Engineer: The surface this nanobody covers on its target, an MGMT family protein, is made of helical faces, an adjoining loop and the C-terminal tail.

The target is MESHCDDFYERVYILVRQIPRGKVTTYGHIARALGLRSGARLVGWALNAARYRPDIPCHRVVNRRGELSGKMHFATPTLMRELLESEGVRVENDRVDLRRYLWIPPTL

The starting nanobody is QLQLVESGGGLVQAGGSMRLSCAASRNVALDVTGWHRQAPGKQRELVAKIFGSSPDYADSVKGRFTISRDNTKNTVYLQMNSLKVEDTAVYYCAALDLSTAEIYWGQGTQVTVSS

Predicted starting complex, target first:
Amino acid sequence: MESHCDDFYERVYILVRQIPRGKVTTYGHIARALGLRSGARLVGWALNAARYRPDIPCHRVVNRRGELSGKMHFATPTLMRELLESEGVRVENDRVDLRRYLWIPPTL
Amino acid sequence: QLQLVESGGGLVQAGGSMRLSCAASRNVALDVTGWHRQAPGKQRELVAKIFGSSPDYADSVKGRFTISRDNTKNTVYLQMNSLKVEDTAVYYCAALDLSTAEIYWGQGTQVTVSS
């Protein structure tokens, strides 16, 4: 059970590492790239499990409205925003303009 | 780089069955793997894909086609049952390498369903 969850989580992390610096994607786009029709919530769970892992850029994943919905899982309430801003991503009211910053992973 | 080689295509009567195989040049257990098809004059379309043990199918093939994977042989399968003339197409194996975000394609295998 835990081994199966770890395998799925690691596949999420592999793809999340591909999000370019200065870009974001959404839980839904990650889920679709992994072949999960309705898997955005599962992606969220995987990222929550990795929120303190410095090799996984969890801060680059936002919800479908561009909102920093995962911010409370970071060490401080503002850290997710600060990490994005350090990469040149403009954040206003905890929201990123997806028209400017969205990166869509390839899907089969 | 990843190479994909399809086999198992050919001629089959409507209502019949056929199994396609896709041999990968490396382990693809961590990849999203699947099948697309392209009928003459049409765009390539998704048929089925699988990530881990989670398959996803195009609506037009649900209940008739089954995707599976044997990771010990680095092989992806497509079992096609209750074949229809409209299933006639070149079938392409595909893999999304999650570590590079790149898609690799096979050369394709022809499936022809006769009435």

How do we compare mutants?

Analyst: Each is built on the running best and judged against it. Every structure and change in binding here comes from computation, with nothing measured. Residues are numbered sequentially along each chain, without an antibody numbering scheme.

Engineer: Take T33M+L98Y. Thr33 in CDR1 grazes target Leu108, while Leu98 in CDR3 rests on target Arg11, Ile14, Leu15 and Leu34.

Analyst: The pair is predicted to be neutral, so we keep the start. Met33 stays peripheral. Tyr98 leaves target Arg11 and Leu34 but gains hydrogen bonds with Gln18 and Pro106, perhaps an even trade.

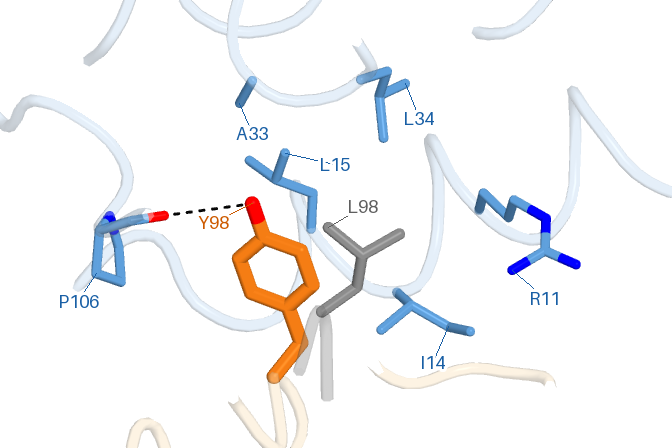
L98Y, with the old side chain gray, the new one orange, and target residues including Ile14, Leu15 and Pro106 blue. Here and below, any dashes link polar atoms that lie close in one sampled model; the discussion ignores those that don't recur across predictions.

Engineer: What about S54R? Ser54 in CDR2 only brushes target Leu36.

Analyst: Predicted affinity rises, making this the running best. Arg54 lies against Leu36, probably because its longer side chain can reach that target loop. Binder Leu30 also gains a backbone hydrogen bond to target Arg11.

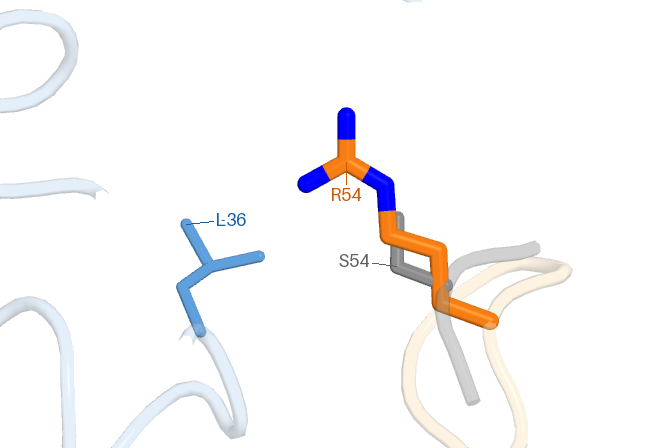
S54R beside target Leu36.

Engineer: And F51L+Y57F, both in CDR2? Phe51 contacts target Phe8, Arg11 and Leu34, and Tyr57 skims target Arg37.

Analyst: This mutant is expected to help, and both substitutions carry forward. Leu51 keeps target Arg11 and Leu34 but gives up Phe8, while Phe57 remains marginal. A smaller aliphatic group may fit these helices better, though neither substitution is tested alone.

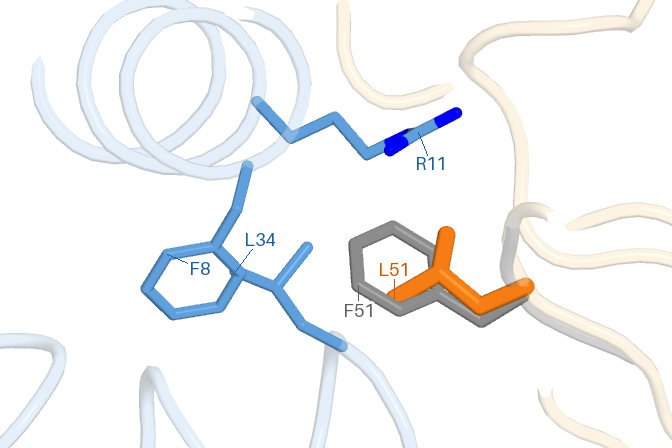
F51L near target Phe8, Arg11 and Leu34.

Engineer: In L51I+E102L, Leu51 starts against target Arg11 and Leu34, and Glu102 in CDR3 hardly reaches target Pro106. What happens?

Analyst: Predicted affinity rises, and this becomes the running best. Both positions keep their partners, and binder Ala94 now meets target Leu108. Different branching or the removal of a charge could contribute, but the contacts don't settle it.

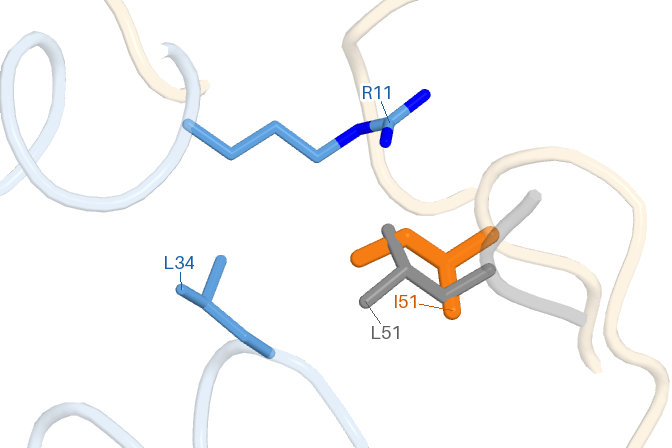
L51I against target Arg11 and Leu34.

Engineer: How does I51D+R54H fare? Ile51 sits on target Arg11 and Leu34. Arg54 now hydrogen-bonds to the target backbone at Leu34 and Gly35, besides touching Leu36.

Analyst: It is predicted to be deleterious, so neither is kept. Asp51 forms a salt bridge with target Arg11 and His54 retains Leu36, but binder Ala29 and Leu30 lose their backbone hydrogen bonds to Arg11. The bridge may not repay those losses and the cost of stripping water from a carboxylate.

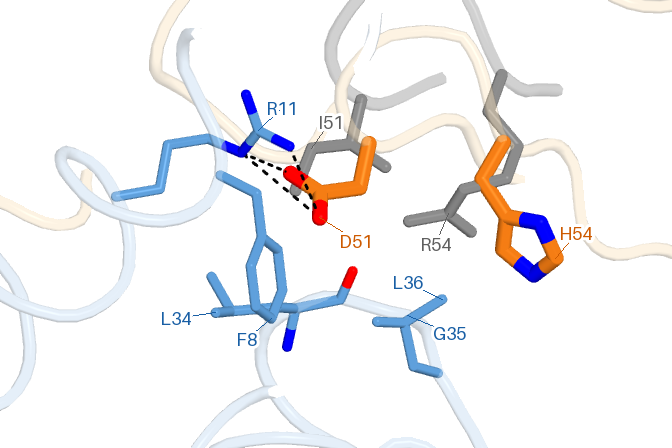
I51D+R54H with target Arg11, Leu34, Gly35 and Leu36.

Engineer: Consider L96K. Leu96 in CDR3 lies against target Ala33 and Pro106.

Analyst: Predicted affinity falls steeply, and the nanobody can no longer be placed reliably. Lysine probably brings an unpaired charge into a nonpolar spot between the target's helix and tail.

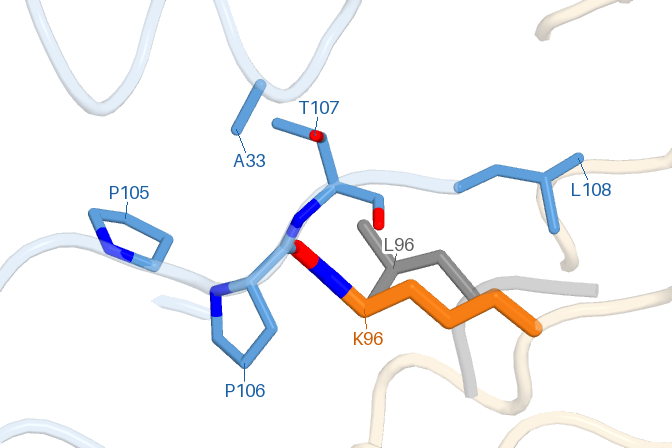
L96K near target Ala33, Pro106 and Leu108.

Engineer: What of L30V+L98S? Leu30 in CDR1 holds target Arg11 through packing and a backbone hydrogen bond, and Leu98 covers target Arg11, Ile14 and Leu34.

Analyst: Together they are expected to hurt badly, with no trustworthy binding arrangement. Both shorten a side chain, so lost hydrophobic contact is plausible, but their shares can't be separated.

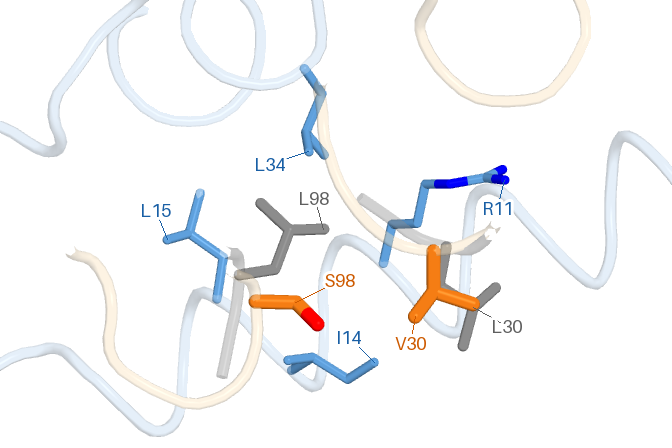
L30V+L98S overlaid on the earlier pose, by target Arg11, Ile14 and Leu34.

Engineer: And L98H alone, on that same helical patch?

Analyst: It is predicted to be strongly deleterious, and the complex becomes uncertain. A flat, polar ring seems a poor replacement for leucine on these largely aliphatic surfaces.

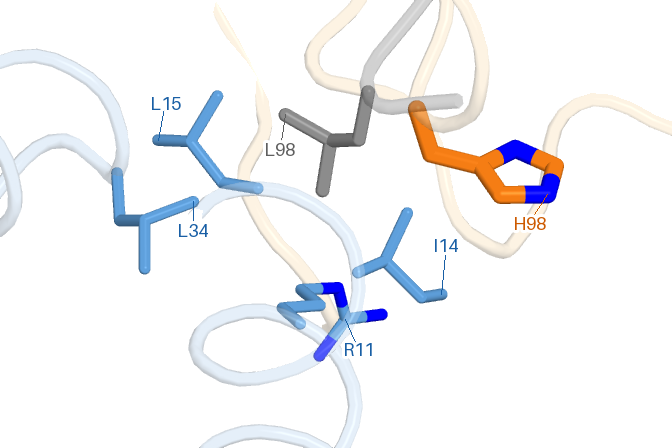
L98H overlaid on the earlier pose, by target Arg11, Ile14 and Leu34.

Engineer: D56S changes the CDR2 aspartate that forms a salt bridge with target Arg37. What follows?

Analyst: Predicted affinity falls sharply. Ser56 makes no lasting contact, which suggests that a short, neutral side chain cannot stand in for a negative charge beside this loop's arginine.

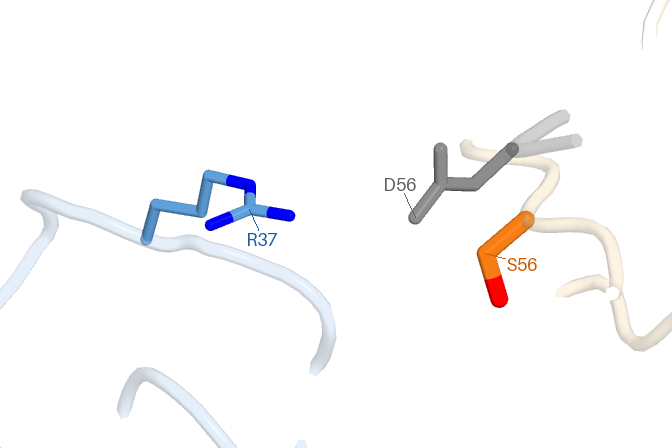
D56S opposite target Arg37.

Engineer: What does L30Q do, given Leu30's packing and backbone bond with target Arg11?

Analyst: It is expected to hurt greatly. The nanobody shifts, leaving Gln30 just brushing target Ile14 and Arg17. Binder Ala29 loses its bond to Arg11, and Asp56 its salt bridge. Leucine against the arginine's hydrocarbon stem may help set the binder's orientation.

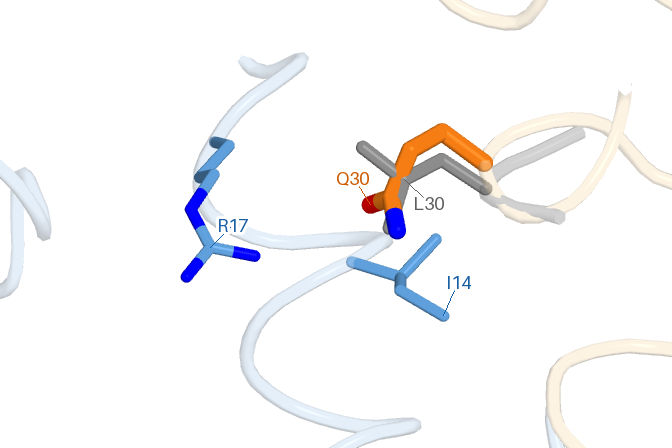
L30Q near target Ile14 and Arg17, with the old binder overlaid on the new pose.

Engineer: How about R54Q, replacing the arginine that contacts target Leu34, Gly35 and Leu36?

Analyst: Predicted affinity holds level, and Arg54 stays. Gln54 has no stable partner, while binder Leu30 picks up target Asp7. The arginine's contacts appear dispensable in this background.

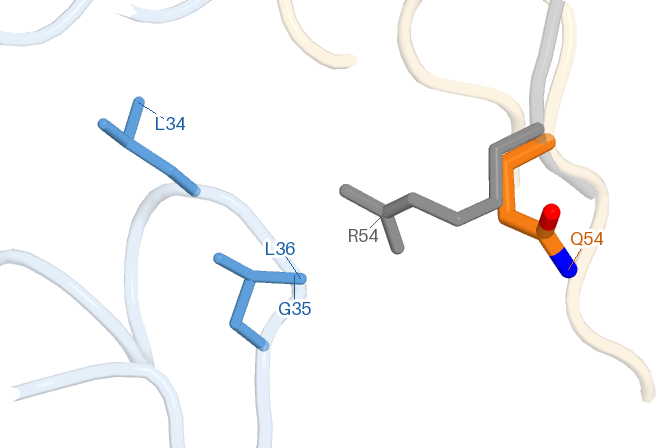
R54Q alongside target Leu34, Gly35 and Leu36.

Engineer: And V32I? Val32 in CDR1 touches Leu108, the target's terminal residue.

Analyst: Predicted affinity falls a long way. Ile32 still meets Leu108, but binder Lys49 loses its hydrogen bond to that residue's backbone. Binder Asp56 and Ala101 also part from target Arg37 and Trp103, respectively. One extra carbon may be enough to push a close-fitting interface out of register.

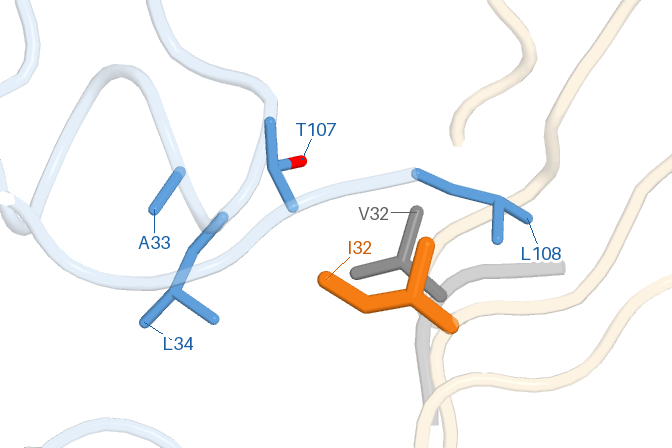
V32I among target Ala33, Leu34, Thr107 and Leu108.

Engineer: Take G34V+L98D. Gly34 in CDR1 is at the edge of target Leu108, and Leu98 rests on target Arg11, Ile14 and Leu34.

Analyst: The mutant is predicted to be highly deleterious, with no dependable placement. Aspartate probably suits the hydrophobic patch poorly despite the nearby arginine, and valine might also crowd the target's tail.

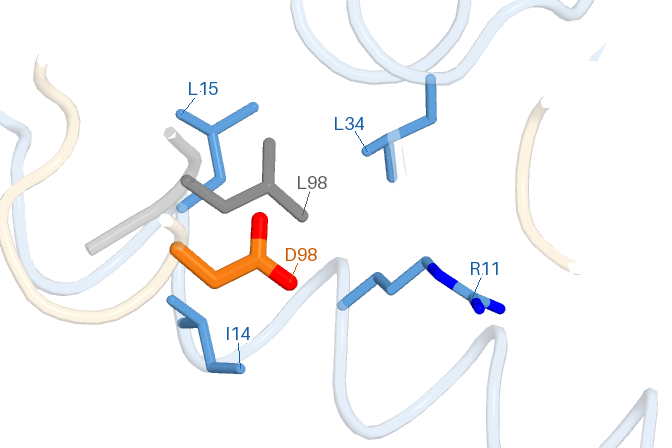
L98D overlaid on the earlier pose, by target Arg11, Ile14 and Leu34.

Engineer: What about L96F+T100A in CDR3? Leu96 contacts target Ala33 and Pro106, while Thr100 grazes target Gln18.

Analyst: This is expected to hurt severely, and no convincing complex emerges. The ring may be too bulky for position 96, although a contribution from T100A can't be excluded.

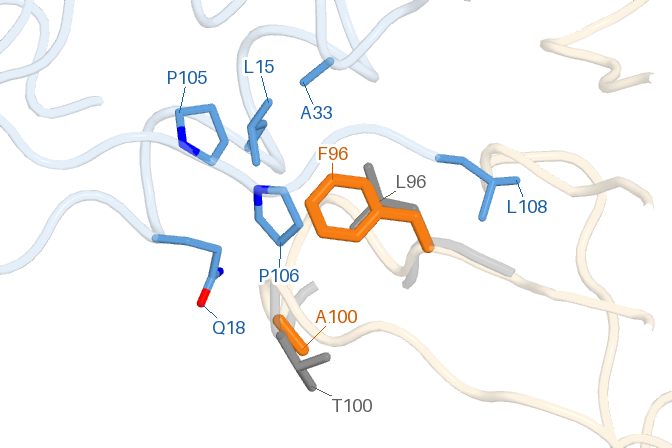
L96F+T100A near target Gln18, Ala33 and Pro106.

Engineer: And I51F+L98I? Both original residues touch target Arg11 and Leu34, with Leu98 also reaching Ile14.

Analyst: Predicted affinity falls heavily. The binder moves, Phe51 spreads onto target Ile14 and Leu15, and Ile98 ends up on target Leu15, Gln18 and Pro106. CDR1 loses its backbone bonds to Arg11. Since both replacements are hydrophobic, shape is the likely problem.

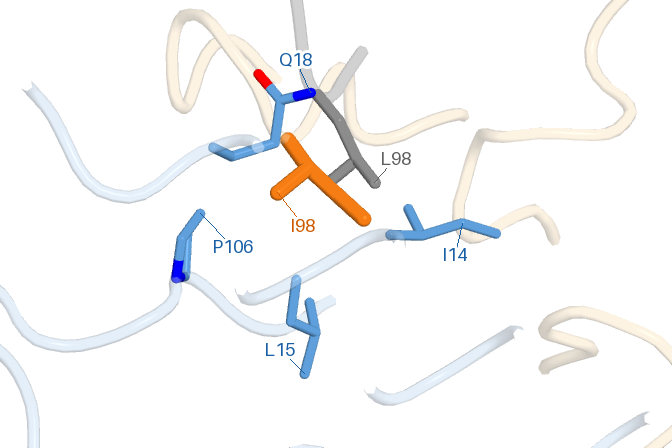
L98I near target Leu15, Gln18 and Pro106, with the old binder overlaid on the new pose.

Engineer: Suppose it is I51F+S53G instead. Ile51 has those same partners, and Ser53 in CDR2 skims target His4.

Analyst: That too is predicted to be strongly deleterious. Phe51 adds target Ile14, Gly53 has no persistent contact, and binder Leu30 leaves target Arg11. The ring may displace CDR1, but the starting design accommodates Phe51, so the background or glycine's flexibility may matter too.

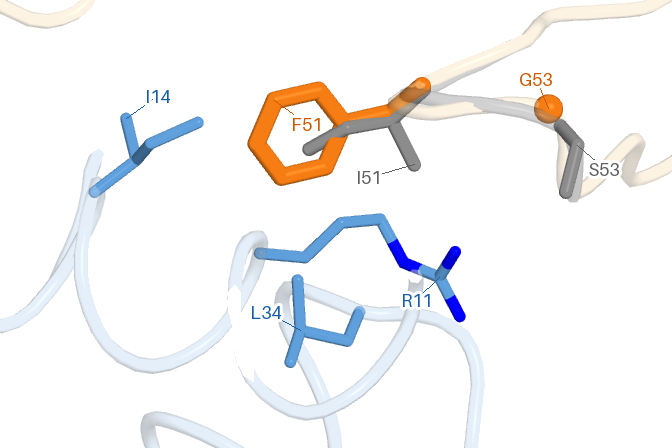
I51F+S53G near target Arg11, Ile14 and Leu34, with the old binder overlaid on the new pose.

Engineer: How does I51V+S99Q compare? Ile51 lies on target Arg11 and Leu34, and the backbone of Ser99 in CDR3 bonds to target Gln18.

Analyst: It is predicted to be neutral, leaving the running best unchanged. Those contacts all persist, though binder Lys49 loses its bond to target Leu108. Valine presumably supplies enough nonpolar surface, and a backbone bond need not depend on the side chain.

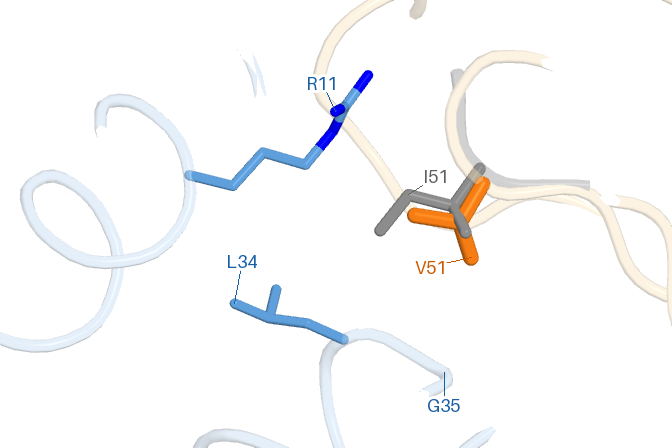
I51V beside target Arg11, Leu34 and Gly35.

Engineer: And I51T, at that same contact with target Arg11 and Leu34?

Analyst: Here predicted affinity falls sharply. Thr51 keeps only Leu34. Threonine resembles valine with a hydroxyl in place of a methyl, so polarity is a likelier cause than size.

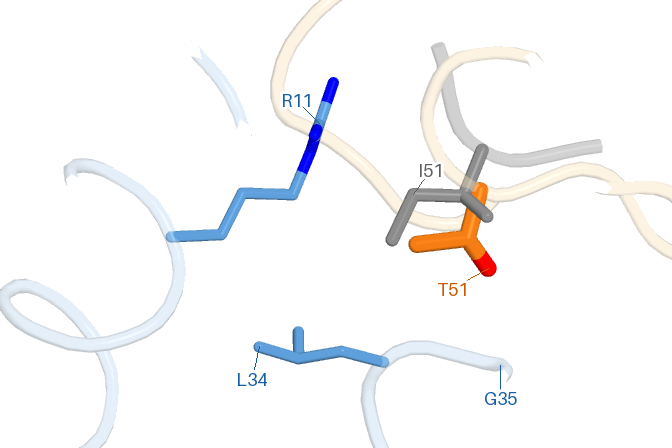
I51T beside target Arg11, Leu34 and Gly35.

Engineer: What about T33V+R54S? Thr33 brushes target Leu108, and Arg54 engages target Leu34, Gly35 and Leu36.

Analyst: Predicted affinity is about unchanged, so neither is adopted. Val33 stays peripheral, Ser54 has no regular partner, and binder Asp56 loses its bridge to target Arg37. The contacts don't explain why this is tolerated, given the earlier predictions for S54R and D56S.

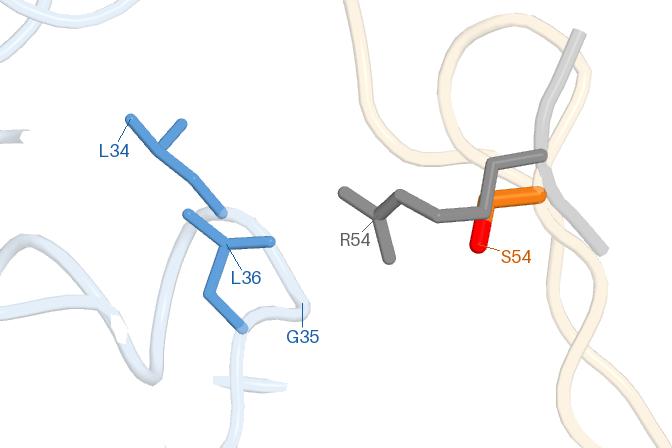
R54S alongside target Leu34, Gly35 and Leu36.

Engineer: Which design comes out best overall?

Analyst: The one carrying F51I+S54R+Y57F+E102L relative to the start. Its predicted affinity is far higher, and its interface is modelled with confidence.

Its sequence is QLQLVESGGGLVQAGGSMRLSCAASRNVALDVTGWHRQAPGKQRELVAKIIGSRPDFADSVKGRFTISRDNTKNTVYLQMNSLKVEDTAVYYCAALDLSTALIYWGQGTQVTVSS

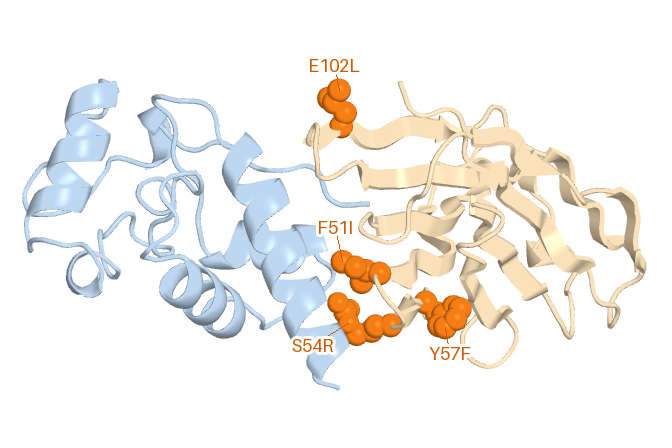
The final complex, with the target pale blue, the binder pale orange and side chains that differ from the start as orange spheres.

Engineer: So what does this target want from a binder?

Analyst: The predictions favor well-fitted aliphatic side chains on the target patch around Arg11, Ile14 and Leu34: leucine at binder positions 30 and 98, and isoleucine or valine at 51, with CDR1 backbone bonds holding Arg11. Toward the target's tail, they favor binder Leu96 against Ala33 and Pro106, and binder Val32 against Leu108.

Binder Asp56 is preferred opposite target Arg37, although one mutant loses that bridge without a predicted cost. Binder positions 33, 54 and 99 look more permissive. Avoid charged or small polar side chains at the hydrophobic contacts, even where a salt bridge is on offer, and be wary of extra bulk at binder positions 32, 51 and 96.